User: My target is a host attachment protein from Methylocella. Where does this 66-residue minibinder sit on it?

Target: MAHSAKLWIVVADGGQARVVIPRPEDFTLETHDHMTSESAHLRSSDLGADRPGRVHESASATRHSAEPRTDPAEAAKQHFAQKLGRWVADASRRGEFDELVLVAPSHILSELKDSLDKPAADKLRGALAKDLTKVPDHELQPHLSQWVRPPHRIR

Starting binder: QESLEERVARGTISLEEAAQEYQHAFDEYAEALRAVERGEDRERYQRAHRRVQLARRVYLERLAAQ

Here is the predicted structure of the unmutated complex.
Amino acid sequence: MAHSAKLWIVVADGGQARVVIPRPEDFTLETHDHMTSESAHLRSSDLGADRPGRVHESASATRHSAEPRTDPAEAAKQHFAQKLGRWVADASRRGEFDELVLVAPSHILSELKDSLDKPAADKLRGALAKDLTKVPDHELQPHLSQWVRPPHRIR
Amino acid sequence: QESLEERVARGTISLEEAAQEYQHAFDEYAEALRAVERGEDRERYQRAHRRVQLARRVYLERLAAQ
């Protein structure tokens, strides 16, 4: 039996992500799926829905105990990264991929790695600390030459 | 020596040659990106990008002809 390992490359920042996969015939990369930053911005109503922090902040500049040091925008990026990591872990359990590469800015990358369960983490073949979300699919491959090269076996 | 474009125009490239050229073009494309990251101008990278696009197109054409 010859079974090719399925590779997912997740390209993300704090507000958007896409999964690209190599085409079987020439290993060029195509977008398979995506997730957007709108959960972070749309979740601003969830961030303020309880309103306890905003009410307390109107009283003084004194910090509340256990306050996060991350501003709301950075907290939303972390939430997005956690959500993305859970989504990737779910896809791993469904057998959508056998090998994983993560591409994101360092702080997002760290959060993604921390959000993977052990089975998904065991599929991680590498990580690249770059924000490539704005790079078109046809220009991604040279950034990823360690993991994605045009295959050949002319028989 | 005859360029890939010239060989394609004359119909003289085999699948094996197209595959080898695609890999060579990709290796140069990846190296040209590293050169830009080191601060070199982007002309080499832009040429390498165009070359890899051509080589991939030729490879796919020859692959489909099998």

Advisor: The site includes a helical patch around target Pro142, the loop residues from Arg149 to Ile154, and another loop carrying Glu25 and Asp26. The binder lays its second helix across this surface, with its third alongside. All structures and outcomes here come from computation rather than experiment.

User: Does mutating binder Tyr45 to Lys weaken or strengthen the grip?

Advisor: It greatly weakens the predicted grip, so the starting design remains our baseline. Tyr45, on the third helix, only brushes target Glu139 and Pro142, yet the mutant has no reliable placement. Such light contacts do not explain so large a loss.

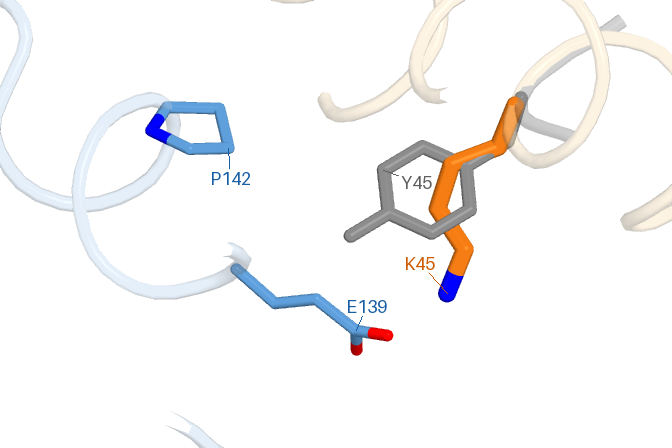
Tyr45 to Lys overlaid on the earlier pose, with the old side chain gray, the new one orange, and target Glu139 and Pro142 blue. Each close-up shows one of several predicted models, with close polar atoms joined by dashes; the text follows the consensus of the predictions, so the two can differ.

User: How does Gln23 to Ser affect the favourability of binding?

Advisor: Predicted favourability goes up, and this mutant becomes the baseline. Gln23, on the second helix, hydrogen bonds to the target's Pro150 backbone and to His152, which it also rests against. Serine merely grazes target Arg149 and Pro151, and binder Glu16 loses contact with target Ile154. The contacts do not account for the gain.

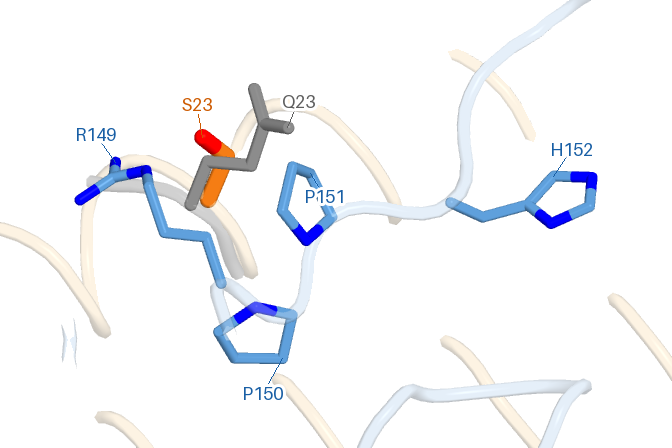
Gln23 to Ser beside target Arg149, Pro150, Pro151 and His152.

User: True or false: the Glu37 to Asp mutant and the baseline bind about equally.

Advisor: False; the mutant is predicted to bind worse, so Glu37 stays. Both acids form a salt bridge from the second helix to target Lys130. The longer glutamate may reach it with better geometry.

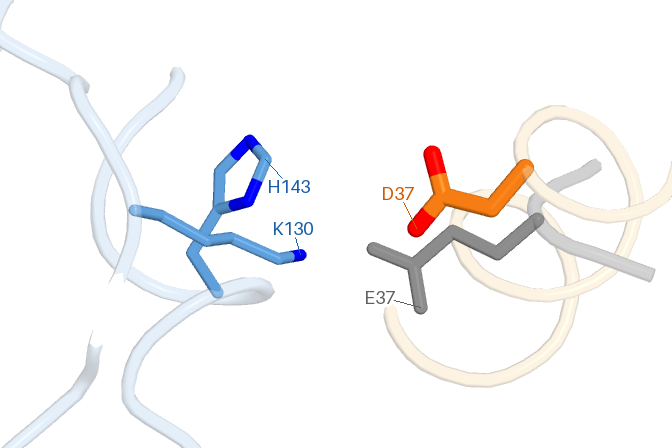
Glu37 to Asp with target Lys130 and His143.

User: Suppose I introduce Leu60 to Tyr. What happens to binding?

Advisor: Predicted binding decreases sharply, and Leu60 is kept. From the third helix, leucine lies against target Asp26, whereas tyrosine finds no lasting partner. Binder Tyr22 also loses its hydrogen bond to that aspartate's backbone, and binder His49 leaves target Glu139. The larger ring may disturb how both helices settle.

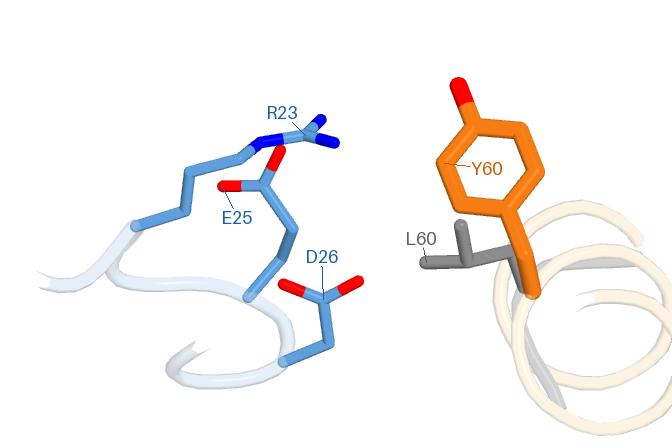
Leu60 to Tyr near target Arg23, Glu25 and Asp26.

User: Explain what Ala30 to Val does to binding.

Advisor: It enhances modelled binding and joins the baseline. Both residues meet target Pro142 from the second helix, but valine's extra methyl groups probably cover the nonpolar ring better. Binder Tyr22 also gains contact with target Pro151, and binder Tyr45 now hydrogen bonds to target Glu139.

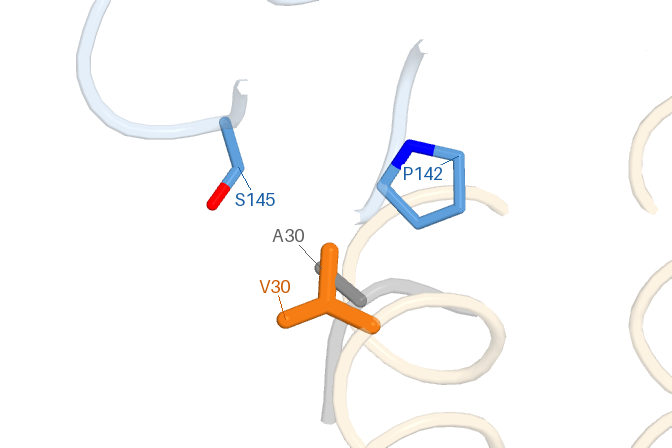
Ala30 to Val with target Pro142 and Ser145.

User: Does Tyr22 to Lys loosen or tighten the grip?

Advisor: It loosens the predicted grip severely, so Tyr22 stays. This second-helix tyrosine hydrogen bonds to the target's Asp26 backbone and nestles against Asp26, Pro150 and Pro151. With lysine, no dependable complex emerges. A flexible, charged chain probably cannot replace a ring that spans two target loops.

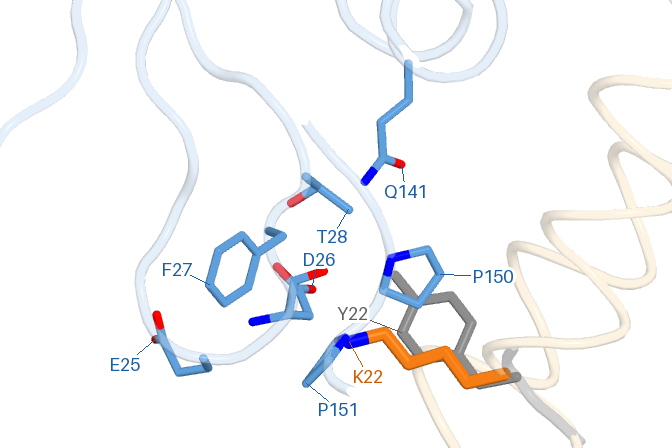
Tyr22 to Lys overlaid on the earlier pose, among target Asp26, Gln141, Pro150 and Pro151.

User: How is the favourability of binding affected by Leu33 to Met?

Advisor: It is predicted to go down, and Leu33 remains. Either side chain reaches target Pro142 and His143 from the second helix, and the mutant even adds a hydrogen bond between binder Arg56 and target Gln141. The contacts leave the loss unexplained, though flexible methionine may cost more to hold still.

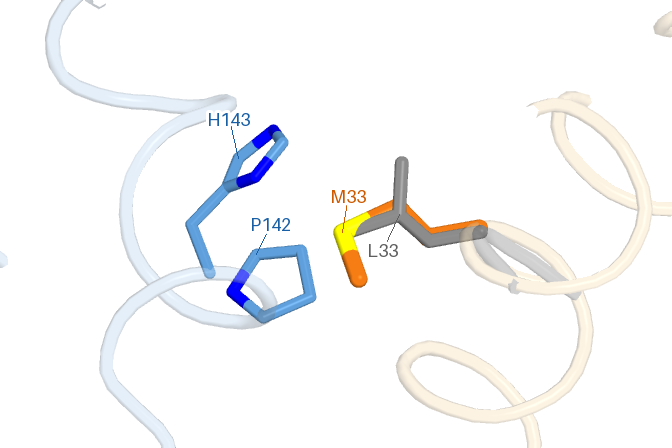
Leu33 to Met beside target Pro142 and His143.

User: True or false: a mutant combining Tyr22 to Ile, Ser23 to Gln, Asp27 to Glu and Leu60 to Tyr binds about as well as the baseline.

Advisor: False; predicted binding is far worse, and none is kept. In the baseline, Tyr22 and Leu60 both meet target Asp26, Ser23 skims the target's Arg149 loop, and Asp27 forms a salt bridge with that arginine. The mutant cannot be placed with confidence. Leu60 to Tyr is already harmful alone, and losing the Tyr22 ring may add to that, but the effects are not separated.

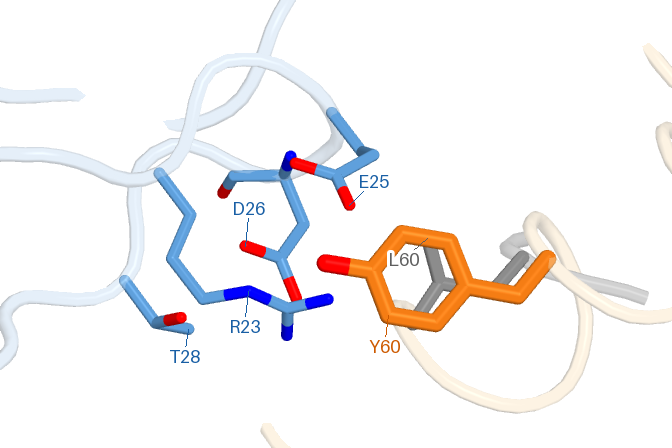
Leu60 to Tyr overlaid on the earlier pose, near target Arg23, Glu25, Asp26 and Thr28.

User: What happens if I introduce Phe26 to Leu, Leu33 to Lys, Tyr45 to Ser and Tyr59 to Phe?

Advisor: Computed binding falls steeply, so the baseline stands. Binder Phe26 normally sits among target Gln141, Pro142, Ser145, Arg149 and Pro150. Leu33 covers target Pro142 and His143, Tyr45 bonds to target Glu139, and third-helix Tyr59 leans on target Pro151. The mutant has no convincing bound arrangement. Lost aromatic surface and a charge at a nonpolar contact are plausible causes, but no single mutation can be blamed.

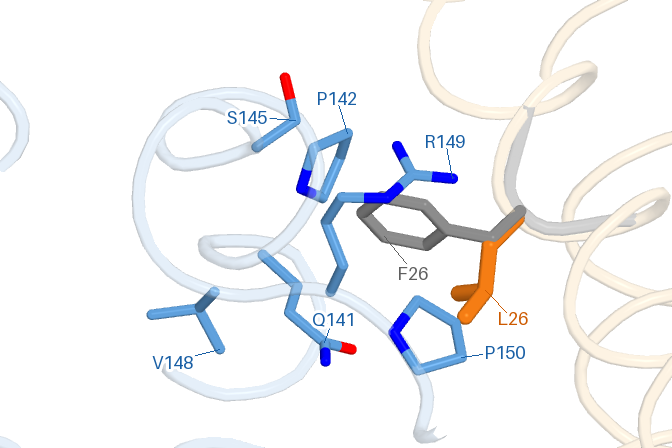
Phe26 to Leu overlaid on the earlier pose, among target Gln141, Pro142, Ser145, Arg149 and Pro150.

User: Explain the effect of Ala19 to Leu.

Advisor: It enhances predicted binding and is carried forward. Alanine, early in the second helix, scarcely reaches target Pro151, while leucine lies against Pro151, Arg153 and Ile154, probably filling spare room with nonpolar surface. Binder Leu15 gains contact with target Ile154, and binder Ser23 gains hydrogen bonds to target Arg149, although binder Tyr22 and Tyr59 lose their packing against target Pro151.

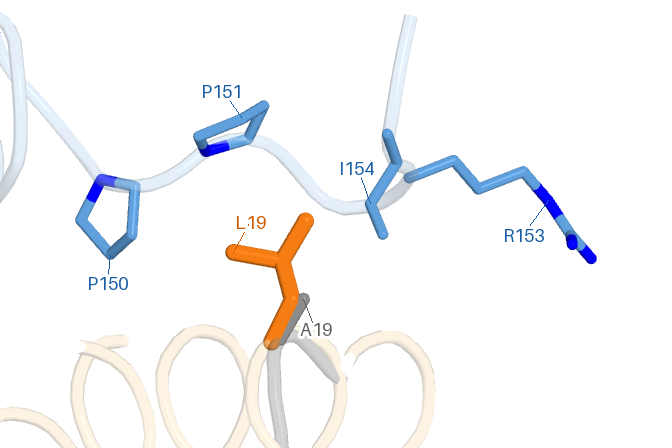
Ala19 to Leu with target Pro150, Pro151, Arg153 and Ile154.

User: Do Glu16 to Asp, Leu33 to Glu, Tyr59 to Glu and Leu63 to Met together weaken or strengthen the grip?

Advisor: They greatly weaken the modelled grip, and all are dropped. In the baseline, Glu16 touches target Ile154 and Leu33 covers target Pro142 and His143, while Tyr59 and Leu63 brush target Glu25. No trustworthy placement remains afterwards. New acids beside a proline ring and an acidic loop could both be unfavourable, though neither is isolated here.

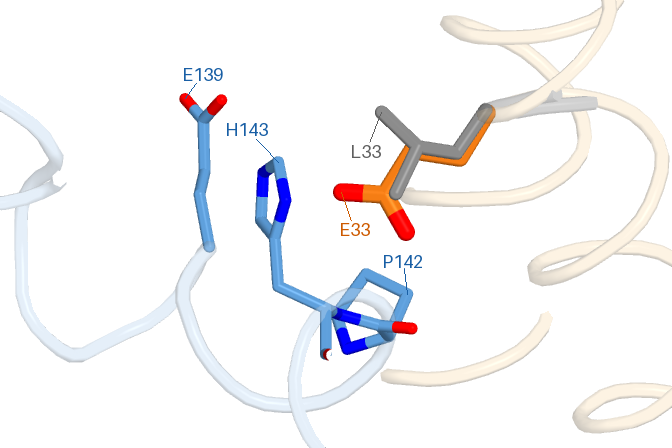
Leu33 to Glu overlaid on the earlier pose, beside target Glu139, Pro142 and His143.

User: How does His24 to Arg affect the favourability of binding?

Advisor: It is essentially unaffected in the prediction, so the baseline keeps His24. Although this position is on the second helix, neither side chain holds a contact with the target, which probably explains the tolerance. Binder Ser23 stops resting against target His152, at no evident cost.

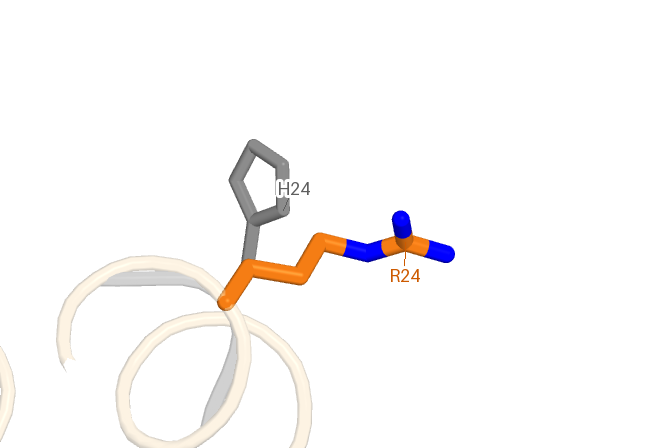
His24 to Arg, with no target residue close enough to be drawn.

User: True or false: with Leu19 to Glu, Val30 to Leu, Tyr45 to Trp and Leu63 to Ile, binding roughly matches the baseline.

Advisor: False; the mutant is expected to bind far worse and is set aside. Its position on the target becomes uncertain. The mutations alter Leu19's contact with the target's Pro151 loop, Val30's with target Pro142, Tyr45's bond to target Glu139 and Leu63's light touch on target Glu25. Charge at binder position 19 or crowding at 30 and 45 could each contribute.

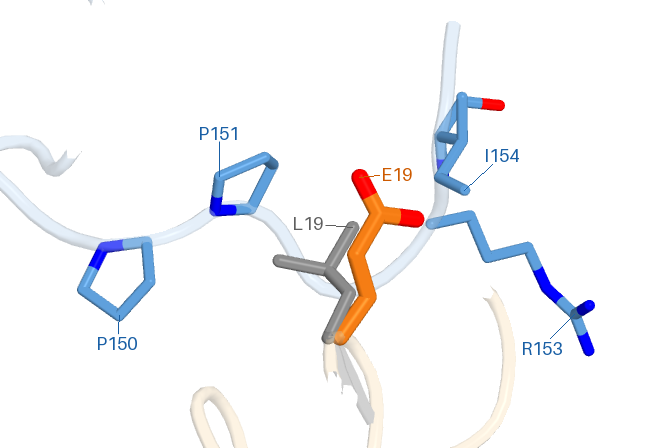
Leu19 to Glu overlaid on the earlier pose, with target Pro150, Pro151, Arg153 and Ile154.

User: Suppose I introduce Phe26 to Gln alone. What happens?

Advisor: Predicted binding decreases drastically, so Phe26 stays. From the middle of the second helix, its ring links the target's Gln141 and Pro142 with Ser145, Arg149 and Pro150. Glutamine yields no reliable complex, suggesting that this proline-lined spot needs a broad nonpolar face. The earlier mutant containing Leu26 fits that reading without proving it.

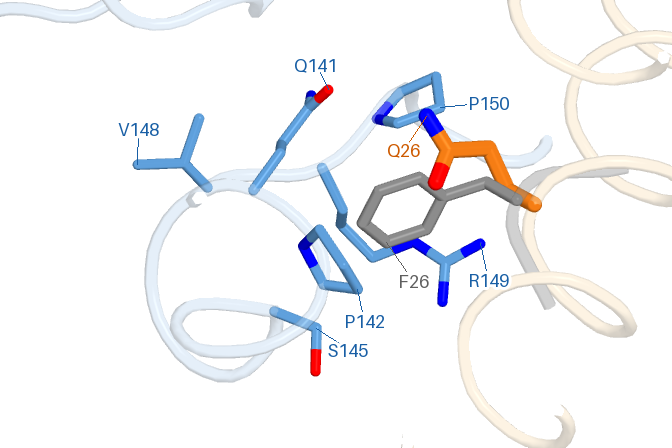
Phe26 to Gln overlaid on the earlier pose, among target Gln141, Pro142, Ser145, Arg149 and Pro150.

User: Explain what Leu4 to Phe, Ser23 to Gln, Arg34 to Glu and Gln46 to Asn do together.

Advisor: They enhance predicted binding, and all four enter the baseline. Ser23 hydrogen bonds to target Arg149 and touches His152, while the restored glutamine bonds to the backbone of target Pro151 and His152. Binder Tyr22 gains packing against target Asp26 and Pro151, plus a hydrogen bond to Gln141. Binder positions 4, 34 and 46, one on each helix, have no persistent target contact before or after. Since serine beats glutamine earlier, the preference at 23 may depend on neighbours such as Leu19, or the other mutations may help indirectly.

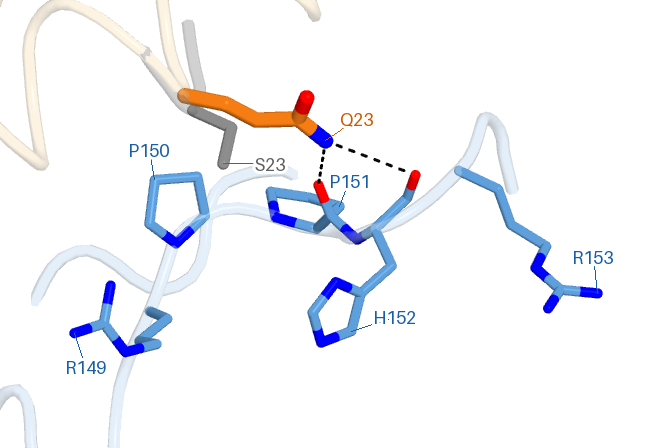
Ser23 to Gln beside target Arg149, Pro150, Pro151, His152 and Arg153.

User: Do Leu19 to Gln, Val30 to Leu, Glu37 to Tyr and Tyr45 to Asn weaken or strengthen the grip?

Advisor: They weaken the predicted grip greatly, and the baseline is unchanged. The binder adopts a different pose, with Gln19 losing the target's Pro151 loop and finding no steady replacement. Binder position 30 moves from target Pro142 to Met35 and Trp87, position 37 from target Lys130 to Arg86, and position 45 from target Glu139 to a hydrogen bond with Arg94. Together, the mutations probably remove too much of what suits the original site.

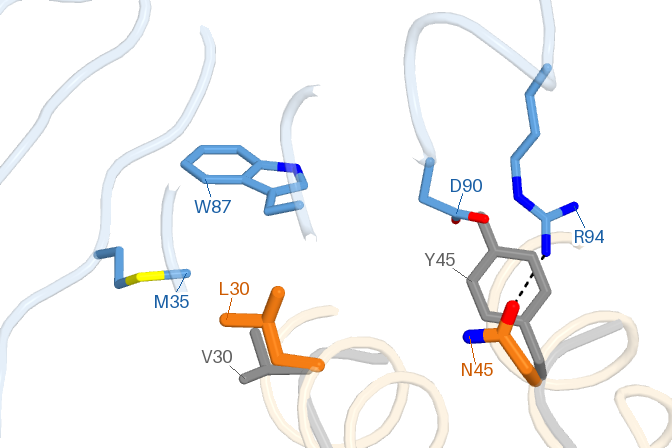
Val30 to Leu and Tyr45 to Asn, with the old binder overlaid on the new pose near target Met35, Trp87, Asp90 and Arg94.

User: Which design is best overall, and what does this target want from a binder?

Advisor: The current baseline is best, with far better predicted binding than the start. It carries Leu4 to Phe, Ala19 to Leu, Ala30 to Val, Arg34 to Glu and Gln46 to Asn, with position 23 back at glutamine.

Final binder: QESFEERVARGTISLEEALQEYQHAFDEYVEALEAVERGEDRERYNRAHRRVQLARRVYLERLAAQ

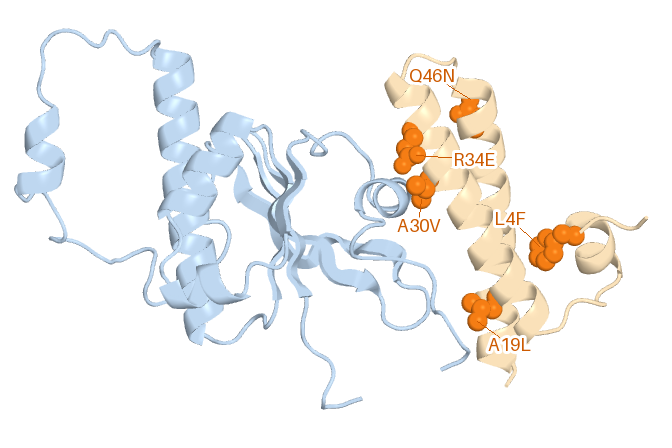
The final complex, with the target pale blue, the binder pale orange and side chains that differ from the start as orange spheres.

The predictions favour a helix that covers the target's prolines with well-fitted nonpolar side chains. On the binder, that means aromatic rings at Tyr22 and Phe26, Val30 and Leu33 over target Pro142, and Leu19 against target Pro151 and Ile154.

Around this core, they favour binder Glu37 over aspartate for reaching target Lys130, Tyr45 beside target Glu139, and Leu60 against target Asp26. The best design also pairs binder Asp27 with target Arg149 and bonds Gln23 to the target backbone, though neither benefit is isolated. They disfavour lysine at binder positions 22 and 45, glutamine at 26, methionine at 33 and a bulky tyrosine at 60.